# An antibody Fv against ribosomal protein L7AE

The target is L7AE, a protein of the large ribosomal subunit, here from Clostridiaceae. Its site spans two helical stretches and the loop residues beside them, mixing charged side chains with hydrophobic ones.

Target sequence: MQNKFIQFLGIAKRSGNVCEGYNKTEEFIKLKKLSLVIMSKESSDNTKKKFKVYCEKFKVPIIEDYSKEELGAILGREEINIIGILDKKIGDRLLELNIEESN

Starting heavy-chain and light-chain variable domains: VH: EVQLVESGGGLVQPGGSLRLSCVASGFISSNYTMNWVRQAPGKGLEWLSYIGLLTGNTYYADSVKGRFTISRDNAKNSMYLQMNSLRAEDTAVYYCVRHPLPFVISKDRSQFISWGQGTLVTVSS VL: DIVMTQSPLSLPVTPGEPASISCRSSQSVYRFPFSYLDWYLQKPGQSPQLLIYLASYRASGVPDRFSGSGSGTDFTLKISRVEAEDVGVYYCMQSVTPLTFGQGTRLEIK

Predicted complex (target, then binder):
């Protein structure tokens, strides 16, 4: 059973609003195309710091609450460490769902 | 367990200097924004400074700008507050605080918020 | 700078009775989808401890008699039944800009 955050991430993927992997996400955040970054718990300290710096600079929210396997599964992958969300409304909904799932 | 331990407080004369230290354990402090907050005796809490994730990303309250300098030593997992030109009104307990910036979102945000026990600075002739 | 204003500044309460503390910000602390407003309790002789974050979420280990509400600029902390261990000074704090605190509300048992 998947939580609502992961389910909605699947919807975001199917609508073409997901940017997958380190290189694409780095490219898109520099171009100011992202509304949200989702980073796995298992991302290296260097990777976490780098994307938090980008998120601070470009004022993009970042979530770190999911395993690389959880993120990978909904995207048709074994694992993934970094995902970017394009559409602002979708990114905002994912933020709401993330907090709602913790309570 | 996450802990923040301040040290370096003491008695100093007006115009003097002190360096406060904050040693972090249970987390890597260079991955977080770190803050100094003070509380004068019988008074409320006053934010003083923070240091961000990037080197040189520092900010200060107007009350201490130009006199206080925040710094970080990642090898020692430590943060410092260099306090110069001290005044009587700087007398306070000084707290080291970890607090996430708005753009870092977590299911349990409270796990990223930590306060030390405080160290007392007394500025008196 | 965002100014945080608390009321009342002094709050004597009979044990077992409810208490309510108000916090108003000079500017909205809302950044969709959250209000960046925290509540702290500082017990005598201790450092501040987090009670409520993002206006309404209880920190781990905080009893459910504490609740937070509000949005934008107006926020309330409620204690449904005050206990002797609740004595201390309560602060609201915003974290949209560098941290700023309310003046504090001293809660005392009478």
């Amino acid at each position: 059973m998947q939580n609502k955050f992961i389910q909605f991430l699947g919807i975001a993927k199917r609508s073409g609003n997901v940017c997958e992997g380190y290189n694409k996400t780095e490219e898109f955040i520099k171009l100011k195309k992202l509304s949200l970054v989702i980073m796995s718990k298992e991302s290296s300290d260097n990777t976490k710091k780098k994307f938090k710096v980008y998120c601070e600079k470009f004022k993009v929210p970042i979530i770190e609450d999911y395993s690389k396997e959880e993120l990978g599964a909904i995207l048709g992958r074994e694992e993934i460490n970094i995902i970017g969300i394009l559409d602002k409304k979708i990114g905002d909904r994912l933020l709401e769902l993330n907090i709602e799932e913790s309570n | 367990e996450v802990q923040l331990v301040e040290s370096g407080g003491g008695l100093v004369q007006p115009g003097g200097s002190l360096r406060l230290s904050c040693v972090a354990s249970g987390f890597i402090s260079s991955n977080y924004t770190m803050n100094w907050v003070r509380q004068a005796p019988g008074k409320g809490l006053e934010w003083l400074s923070y240091i961000g994730l990037l080197t040189g990303n520092t900010y200060y309250a107007d009350s201490v700008k130009g006199r206080f300098t925040i710094s970080r030593d990642n090898a020692k997992n430590s943060m410092y507050l260099q306090m110069n030109s001290l005044r009587a009104e700087d007398t306070a307990v000084y707290y080291c605080v970890r607090h996430p910036l708005p753009f870092v979102i977590s299911k349990d945000r409270s796990q990223f918020i930590s306060w030390g026990q405080g160290t007392l600075v007394t500025v008196s002739s | 700078d965002i100014v945080m204003t608390q009321s009342p500044l002094s709050l004597p309460v009979t044990p077992g009775e409810p208490a309510s503390i108000s916090c108003r910000s000079s500017q909205s602390v809302y950044r969709f989808p959250f209000s960046y407003l925290d509540w702290y309790l500082q017990k005598p002789g201790q450092s501040p401890q987090l009670l409520i974050y993002l206006a309404s979420y209880r920190a781990s280990g905080v009893p459910d008699r504490f609740s937070g509400s509000g949005s934008g600029t107006d926020f309330t902390l409620k204690i449904s039944r005050v206990e002797a261990e609740d004595v201390g000074v309560y602060y609201c704090m915003q974290s949209v800009t560098p941290l700023t605190f309310g003046q504090g509300t001293r809660l005392e048992i009478k």

Every structure and every effect on binding described here comes from computation, not experiment. Residues are numbered sequentially along each chain, without an antibody numbering scheme. Each mutant is built on the best design so far, called the template, and compared with it.

## The antibody loops around the site

In CDR-H1, heavy-chain N31 grazes target D45, K49 and K52, while in CDR-H2, heavy-chain L54 rests on target V53. Should the pairing of N to P at position 31 with L to P at position 54 be avoided?

Result: Yes, predicted binding drops sharply. The mutant cannot be placed reliably on the target, so there are no contacts to read. Proline restricts the backbone and may distort either loop.

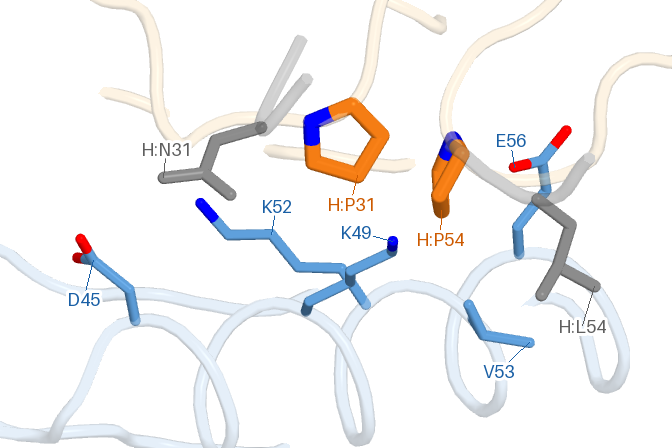
Heavy-chain N to P at position 31 and L to P at position 54, with old side chains gray, new ones orange, and target D45, K49, K52, V53 and E56 blue. The close-ups each come from a single predicted structure, whose polar contacts are dashed; the discussion ignores those that don't recur across predictions.

Now change only the leucine that lies against target V53, with heavy-chain L to Y at position 54. Would you keep this mutant or drop it?

Result: Drop it; modelled binding suffers. The tyrosine lies against target K49 instead. Heavy-chain N57 loses its hydrogen bond to target E56, and light-chain F32 loses contact with target E96, suggesting that the bulky ring shifts the whole pose.

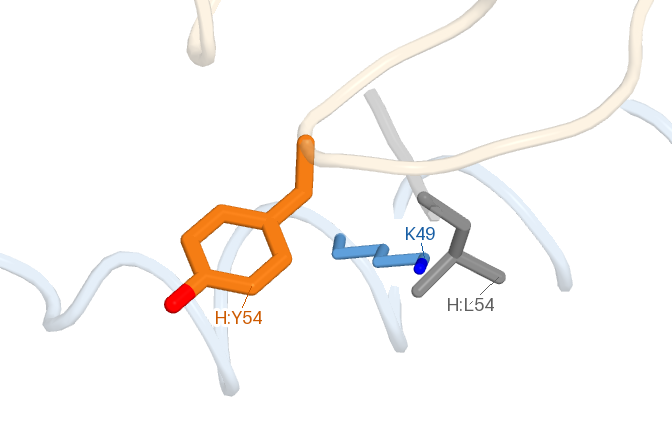
Heavy-chain L to Y at position 54 beside target K49, with the old binder laid onto the new pose.

Heavy-chain V104 in CDR-H3 touches target I62, and light-chain Y57 in CDR-L2 touches target I99 and N103. Does heavy-chain V to Q at position 104, with light-chain Y to L at position 57, compromise binding relative to the template?

Result: No, it is predicted to roughly match the template, which stays. The glutamine only brushes target K52 and I62, the leucine keeps target I99, and heavy-chain N31 settles against target K49. Small losses and gains may cancel.

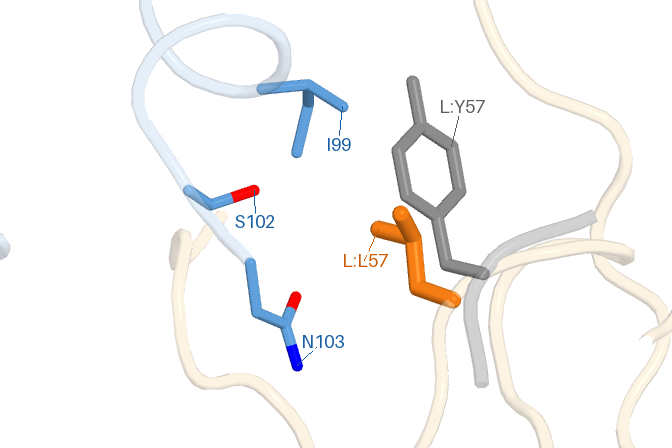
Light-chain Y to L at position 57, with target I99, S102 and N103.

Heavy-chain K107 lies along target D65, Y66 and S102, and its backbone hydrogen-bonds to D65 and S102. Will the target be bound less tightly after K to Y at position 107?

Result: Yes, less tightly, by prediction. The backbone bonds survive, but the contact with target Y66 goes. A rigid ring probably follows this surface less well than a long, flexible, positive side chain.

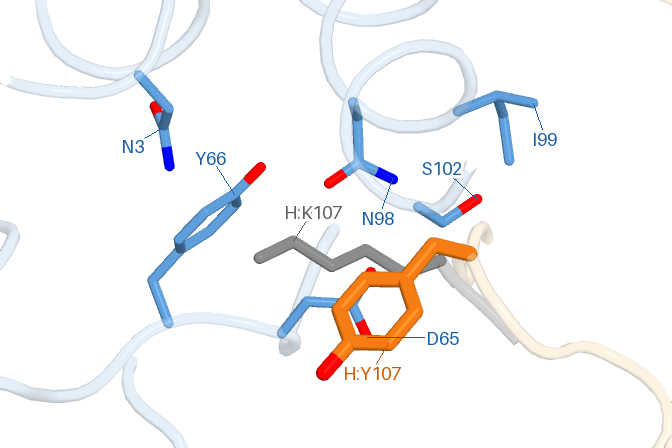
Heavy-chain K to Y at position 107, with target D65, Y66 and S102 among the residues drawn.

Back in CDR-H1, heavy-chain S30 makes only glancing contact with target K49. What's the verdict on S to D at position 30?

Result: Favourable: computed binding improves, and this mutant becomes the template. The aspartate forms a salt bridge with target K52, heavy-chain N31 hydrogen-bonds to the same lysine, and heavy-chain L54 gains target K49 and K52. Heavy-chain L53, N57 and I105 lose their contacts with target K52, E56 and I63, respectively. Placing a negative charge beside a lysine-rich helix seems to outweigh those losses.

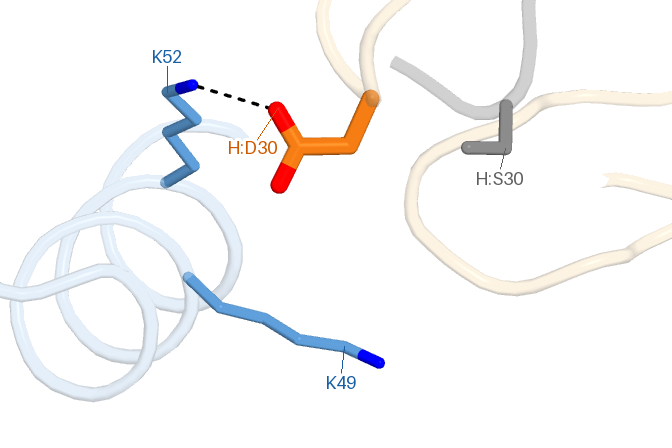
Heavy-chain S to D at position 30 near target K49 and K52, with the old binder laid onto the new pose.

Heavy-chain G52 has no lasting contact with the target, while light-chain F32 in CDR-L1 leans on target K88 and D92. Should we avoid combining heavy-chain G to N at position 52 with light-chain F to W at position 32?

Result: No, the pair boosts predicted binding, and both mutations join the template. The asparagine hydrogen-bonds to target E56, and the larger ring adds target P61 to its earlier partners. Either could explain the gain.

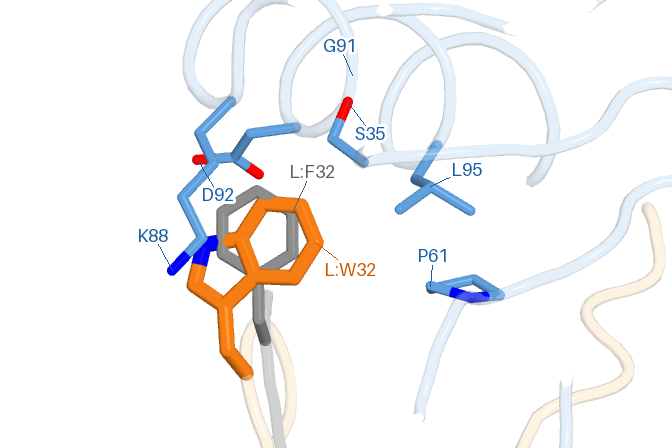
Light-chain F to W at position 32, with target P61, K88, D92 and their neighbours.

## The surface around target L95 and I99

Heavy-chain I105 pairs its backbone with that of target I62 and sets its side chain against target L95 and I99. Would you keep or drop a mutant with I to V at position 105?

Result: Drop it; predicted binding suffers badly. Valine keeps the same partners, so the contacts alone do not explain the loss. Being one carbon smaller, it may fill this hydrophobic space less completely.

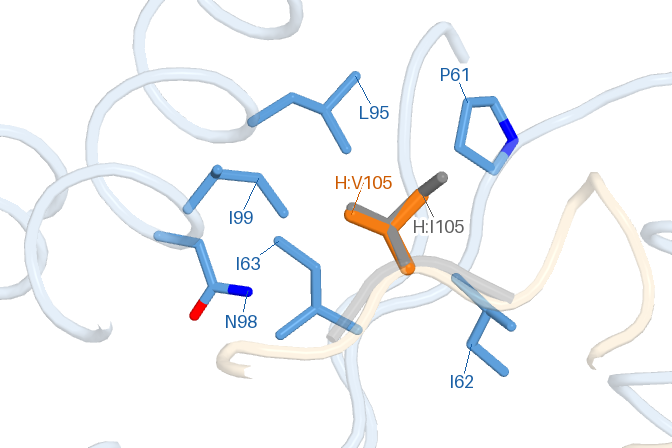
Heavy-chain I to V at position 105, with target I62, L95, I99 and nearby residues.

That isoleucine shares target I99 with light-chain Y57. Does heavy-chain I to Q at position 105, together with light-chain Y to K at position 57, compromise binding?

Result: Yes, it is expected to compromise it severely. The glutamine keeps the backbone bond and target L95 but loses I99, which the lysine still touches. A polar amide probably suits this greasy patch poorly, although the lysine may share the blame.

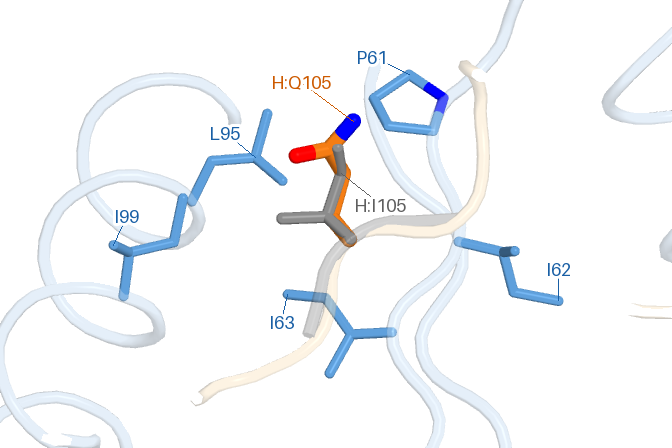
Heavy-chain I to Q at position 105, with target P61, I62, I63, L95 and I99.

Next door, heavy-chain S106 only skims target D65, N98 and I99 in the current template. Will the target be held less tightly after S to A at position 106?

Result: Yes, the modelled hold is weaker. Alanine skims the same residues, and heavy-chain K107 even gains contact with target S102, so the contacts offer no clear cause. The serine did hydrogen-bond to target D65 in the starting design, which hints that its hydroxyl is useful.

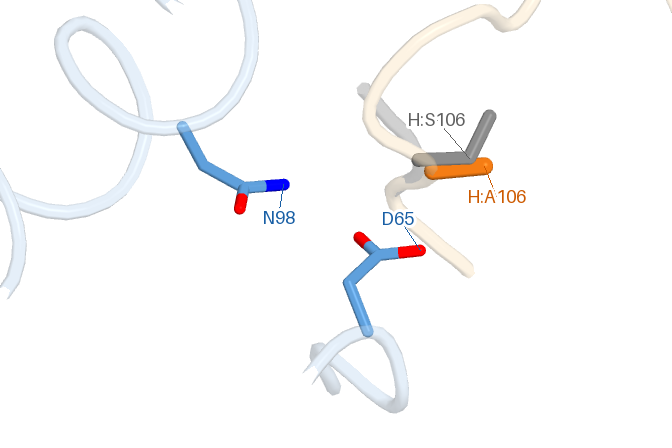
Heavy-chain S to A at position 106, with target D65 and N98.

Light-chain F34 presses its ring against target I99. What's the verdict on F to V at position 34?

Result: Unfavourable, with much weaker predicted binding. Valine scarcely reaches target L95 and I99. Heavy-chain N31 also loses a hydrogen bond to target E64, while light-chain W32 gains one to target D92. The short side chain likely leaves the hydrophobic patch poorly covered.

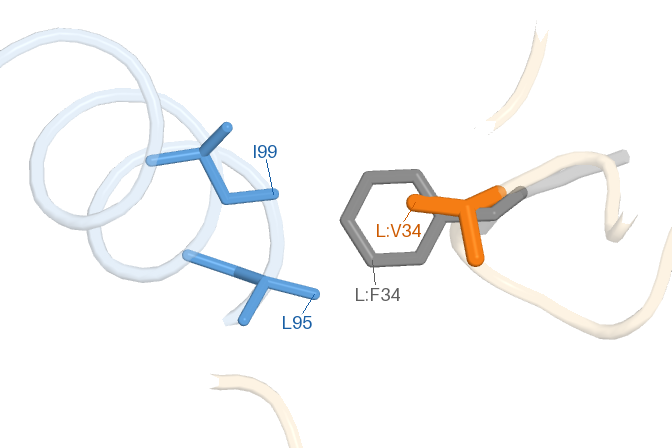
Light-chain F to V at position 34, with target L95 and I99.

## The helix carrying target K52

Heavy-chain N31 now hydrogen-bonds to target K52 and E64. Heavy-chain F103 sits among target K52, C55, E56 and I62, bonding backbone to backbone with I62. Should N to F at position 31 plus F to W at position 103 be avoided?

Result: Yes, computed binding falls steeply. The new phenylalanine touches target K52 and E64 without the hydrogen bonds. The tryptophan keeps the backbone bond but no longer nestles against target K52 or I62. Lost polar bonds, an oversized ring or both could be responsible.

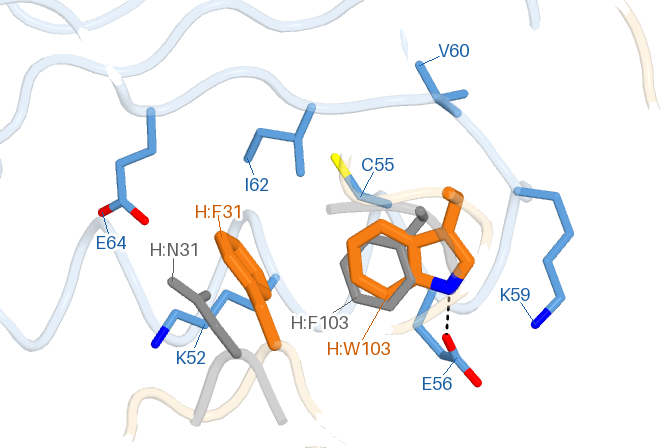
Heavy-chain N to F at position 31 and F to W at position 103, with target residues including K52, C55, E56, I62 and E64.

Heavy-chain D30 holds the salt bridge to target K52, and heavy-chain L54 covers target K49, K52 and V53. With D to P at position 30 and L to M at position 54, would you keep the mutant or drop it?

Result: Drop it; binding is predicted to suffer greatly. Proline makes no stable contact, and methionine keeps target K52 and V53 but not K49. Losing the salt bridge is a plausible cause, given the earlier gain from aspartate, but methionine's share is unknown.

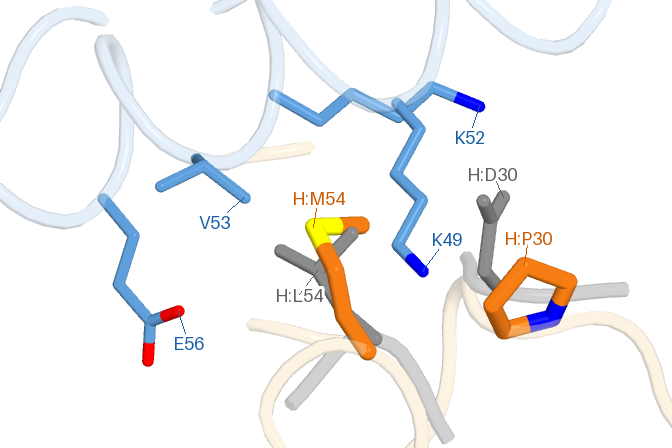
Heavy-chain D to P at position 30 and L to M at position 54, with target K49, K52, V53 and E56.

## In and around CDR-H3 and CDR-L1

Heavy-chain R109 has no consistent target partner, and light-chain P33 rests on target L95. Does heavy-chain R to Y at position 109, with light-chain P to A at position 33, compromise binding relative to the template?

Result: No, it's a large predicted improvement, and both mutations are carried forward. The tyrosine only grazes target I99, while the alanine fits against target D92, L95 and E96. New hydrogen bonds link the heavy-chain I105 backbone to target N98, and light-chain W32 to the backbone of target K59. Light-chain F34 also gains target E96. Removing proline may let CDR-L1 settle closer, but replacing the arginine could matter too.

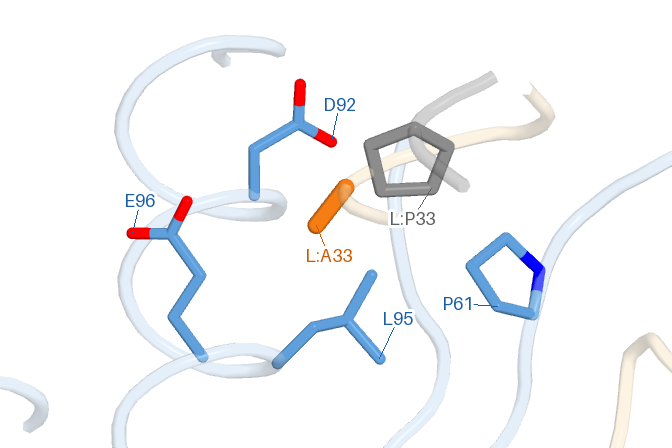
Light-chain P to A at position 33, with target P61, D92, L95 and E96.

Heavy-chain K107 still runs along target D65, Y66 and S102. Will the target be bound less tightly after K to R at position 107?

Result: No, about equally tightly in the prediction, so lysine stays. Arginine keeps those neighbours, reaches target N98, and trades the hydrogen bond with target S102 for one to the backbone of target D65. It also approaches the positive target K41, where repulsion may offset any gain.

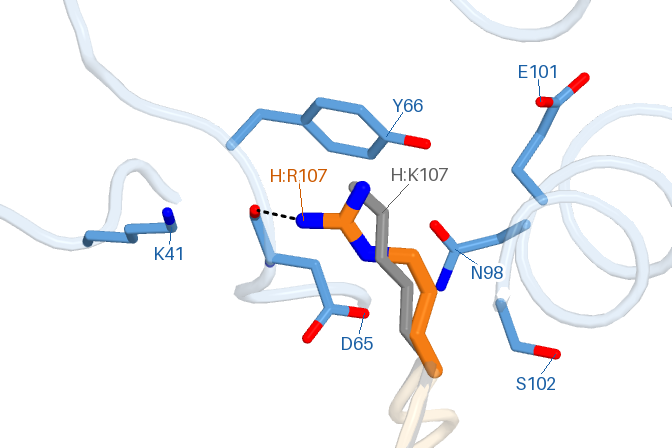
Heavy-chain K to R at position 107, with target K41, D65, Y66, N98, E101 and S102.

Heavy-chain V104 touches target I62, and light-chain F34 now covers target L95, E96 and I99. What's the verdict on heavy-chain V to I at position 104 with light-chain F to Y at position 34?

Result: Unfavourable, with weaker modelled binding. The isoleucine adds target K52, and the tyrosine hydrogen-bonds to the backbone of target L95 and E96. However, heavy-chain I105 loses its bond to target N98, and light-chain L54 loses contact with target I99. Extra bulk at either position may nudge its neighbours out of place.

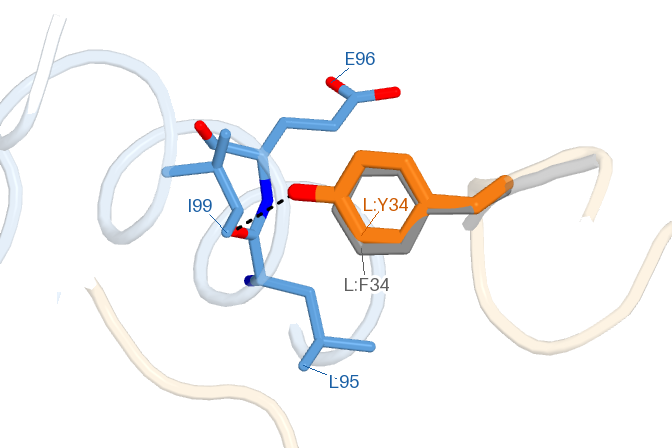
Light-chain F to Y at position 34, with target L95, E96 and I99.

Heavy-chain T55 just brushes target E56. Light-chain W32 lies on target K59 and P61 and hydrogen-bonds to the K59 backbone. Should heavy-chain T to S at position 55 with light-chain W to F at position 32 be avoided?

Result: Not necessarily; the pair is predicted to be about neutral, and the template stands. Serine also brushes target E56. Phenylalanine gives up the hydrogen bond but contacts target K59, V60 and P61, while heavy-chain K107 gains a salt bridge to target E101. Either aromatic ring may serve here.

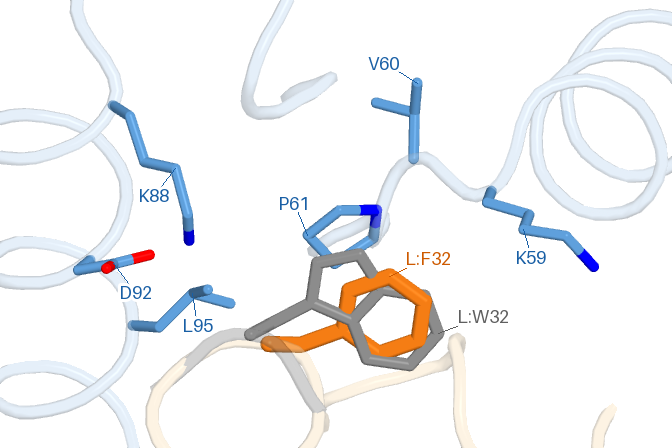
Light-chain W to F at position 32, with target K59, V60, P61 and surrounding residues.

## The whole interface

The best design carries heavy-chain D30, N52 and Y109 with light-chain W32 and A33. It is predicted to bind far better than the starting design, and its interface is modelled with confidence.

Final sequences: VH: EVQLVESGGGLVQPGGSLRLSCVASGFISDNYTMNWVRQAPGKGLEWLSYINLLTGNTYYADSVKGRFTISRDNAKNSMYLQMNSLRAEDTAVYYCVRHPLPFVISKDYSQFISWGQGTLVTVSS VL: DIVMTQSPLSLPVTPGEPASISCRSSQSVYRWAFSYLDWYLQKPGQSPQLLIYLASYRASGVPDRFSGSGSGTDFTLKISRVEAEDVGVYYCMQSVTPLTFGQGTRLEIK

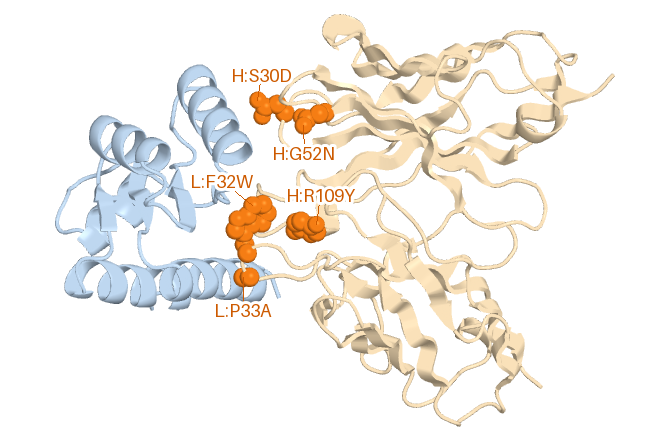
The whole final complex, with the target pale blue, the binder pale orange and the side chains that differ from the start as orange spheres.

So what does this target want? At the centre, the predictions favour a CDR-H3 whose backbone pairs with target I62 through heavy-chain F103 and I105. They favour substantial hydrophobic side chains over target L95 and I99, namely heavy-chain I105 and light-chain F34, where valine is very costly in either place.

Around that centre, they favour an acidic heavy-chain residue 30 facing target K52, leucine over tyrosine at heavy-chain 54, serine over alanine at heavy-chain 106, and lysine or arginine at heavy-chain 107. Other preferences rest on paired mutations and are less certain: hydrogen-bonding asparagines at heavy-chain 31 and 52, an aromatic ring at light-chain 32, and alanine at light-chain 33 alongside tyrosine at heavy-chain 109.

The predictions argue against shrinking the hydrophobic contacts and, more tentatively, against making them polar or putting prolines into CDR-H1 and CDR-H2. They also discourage extra bulk that wins a local contact while loosening the rest of the interface.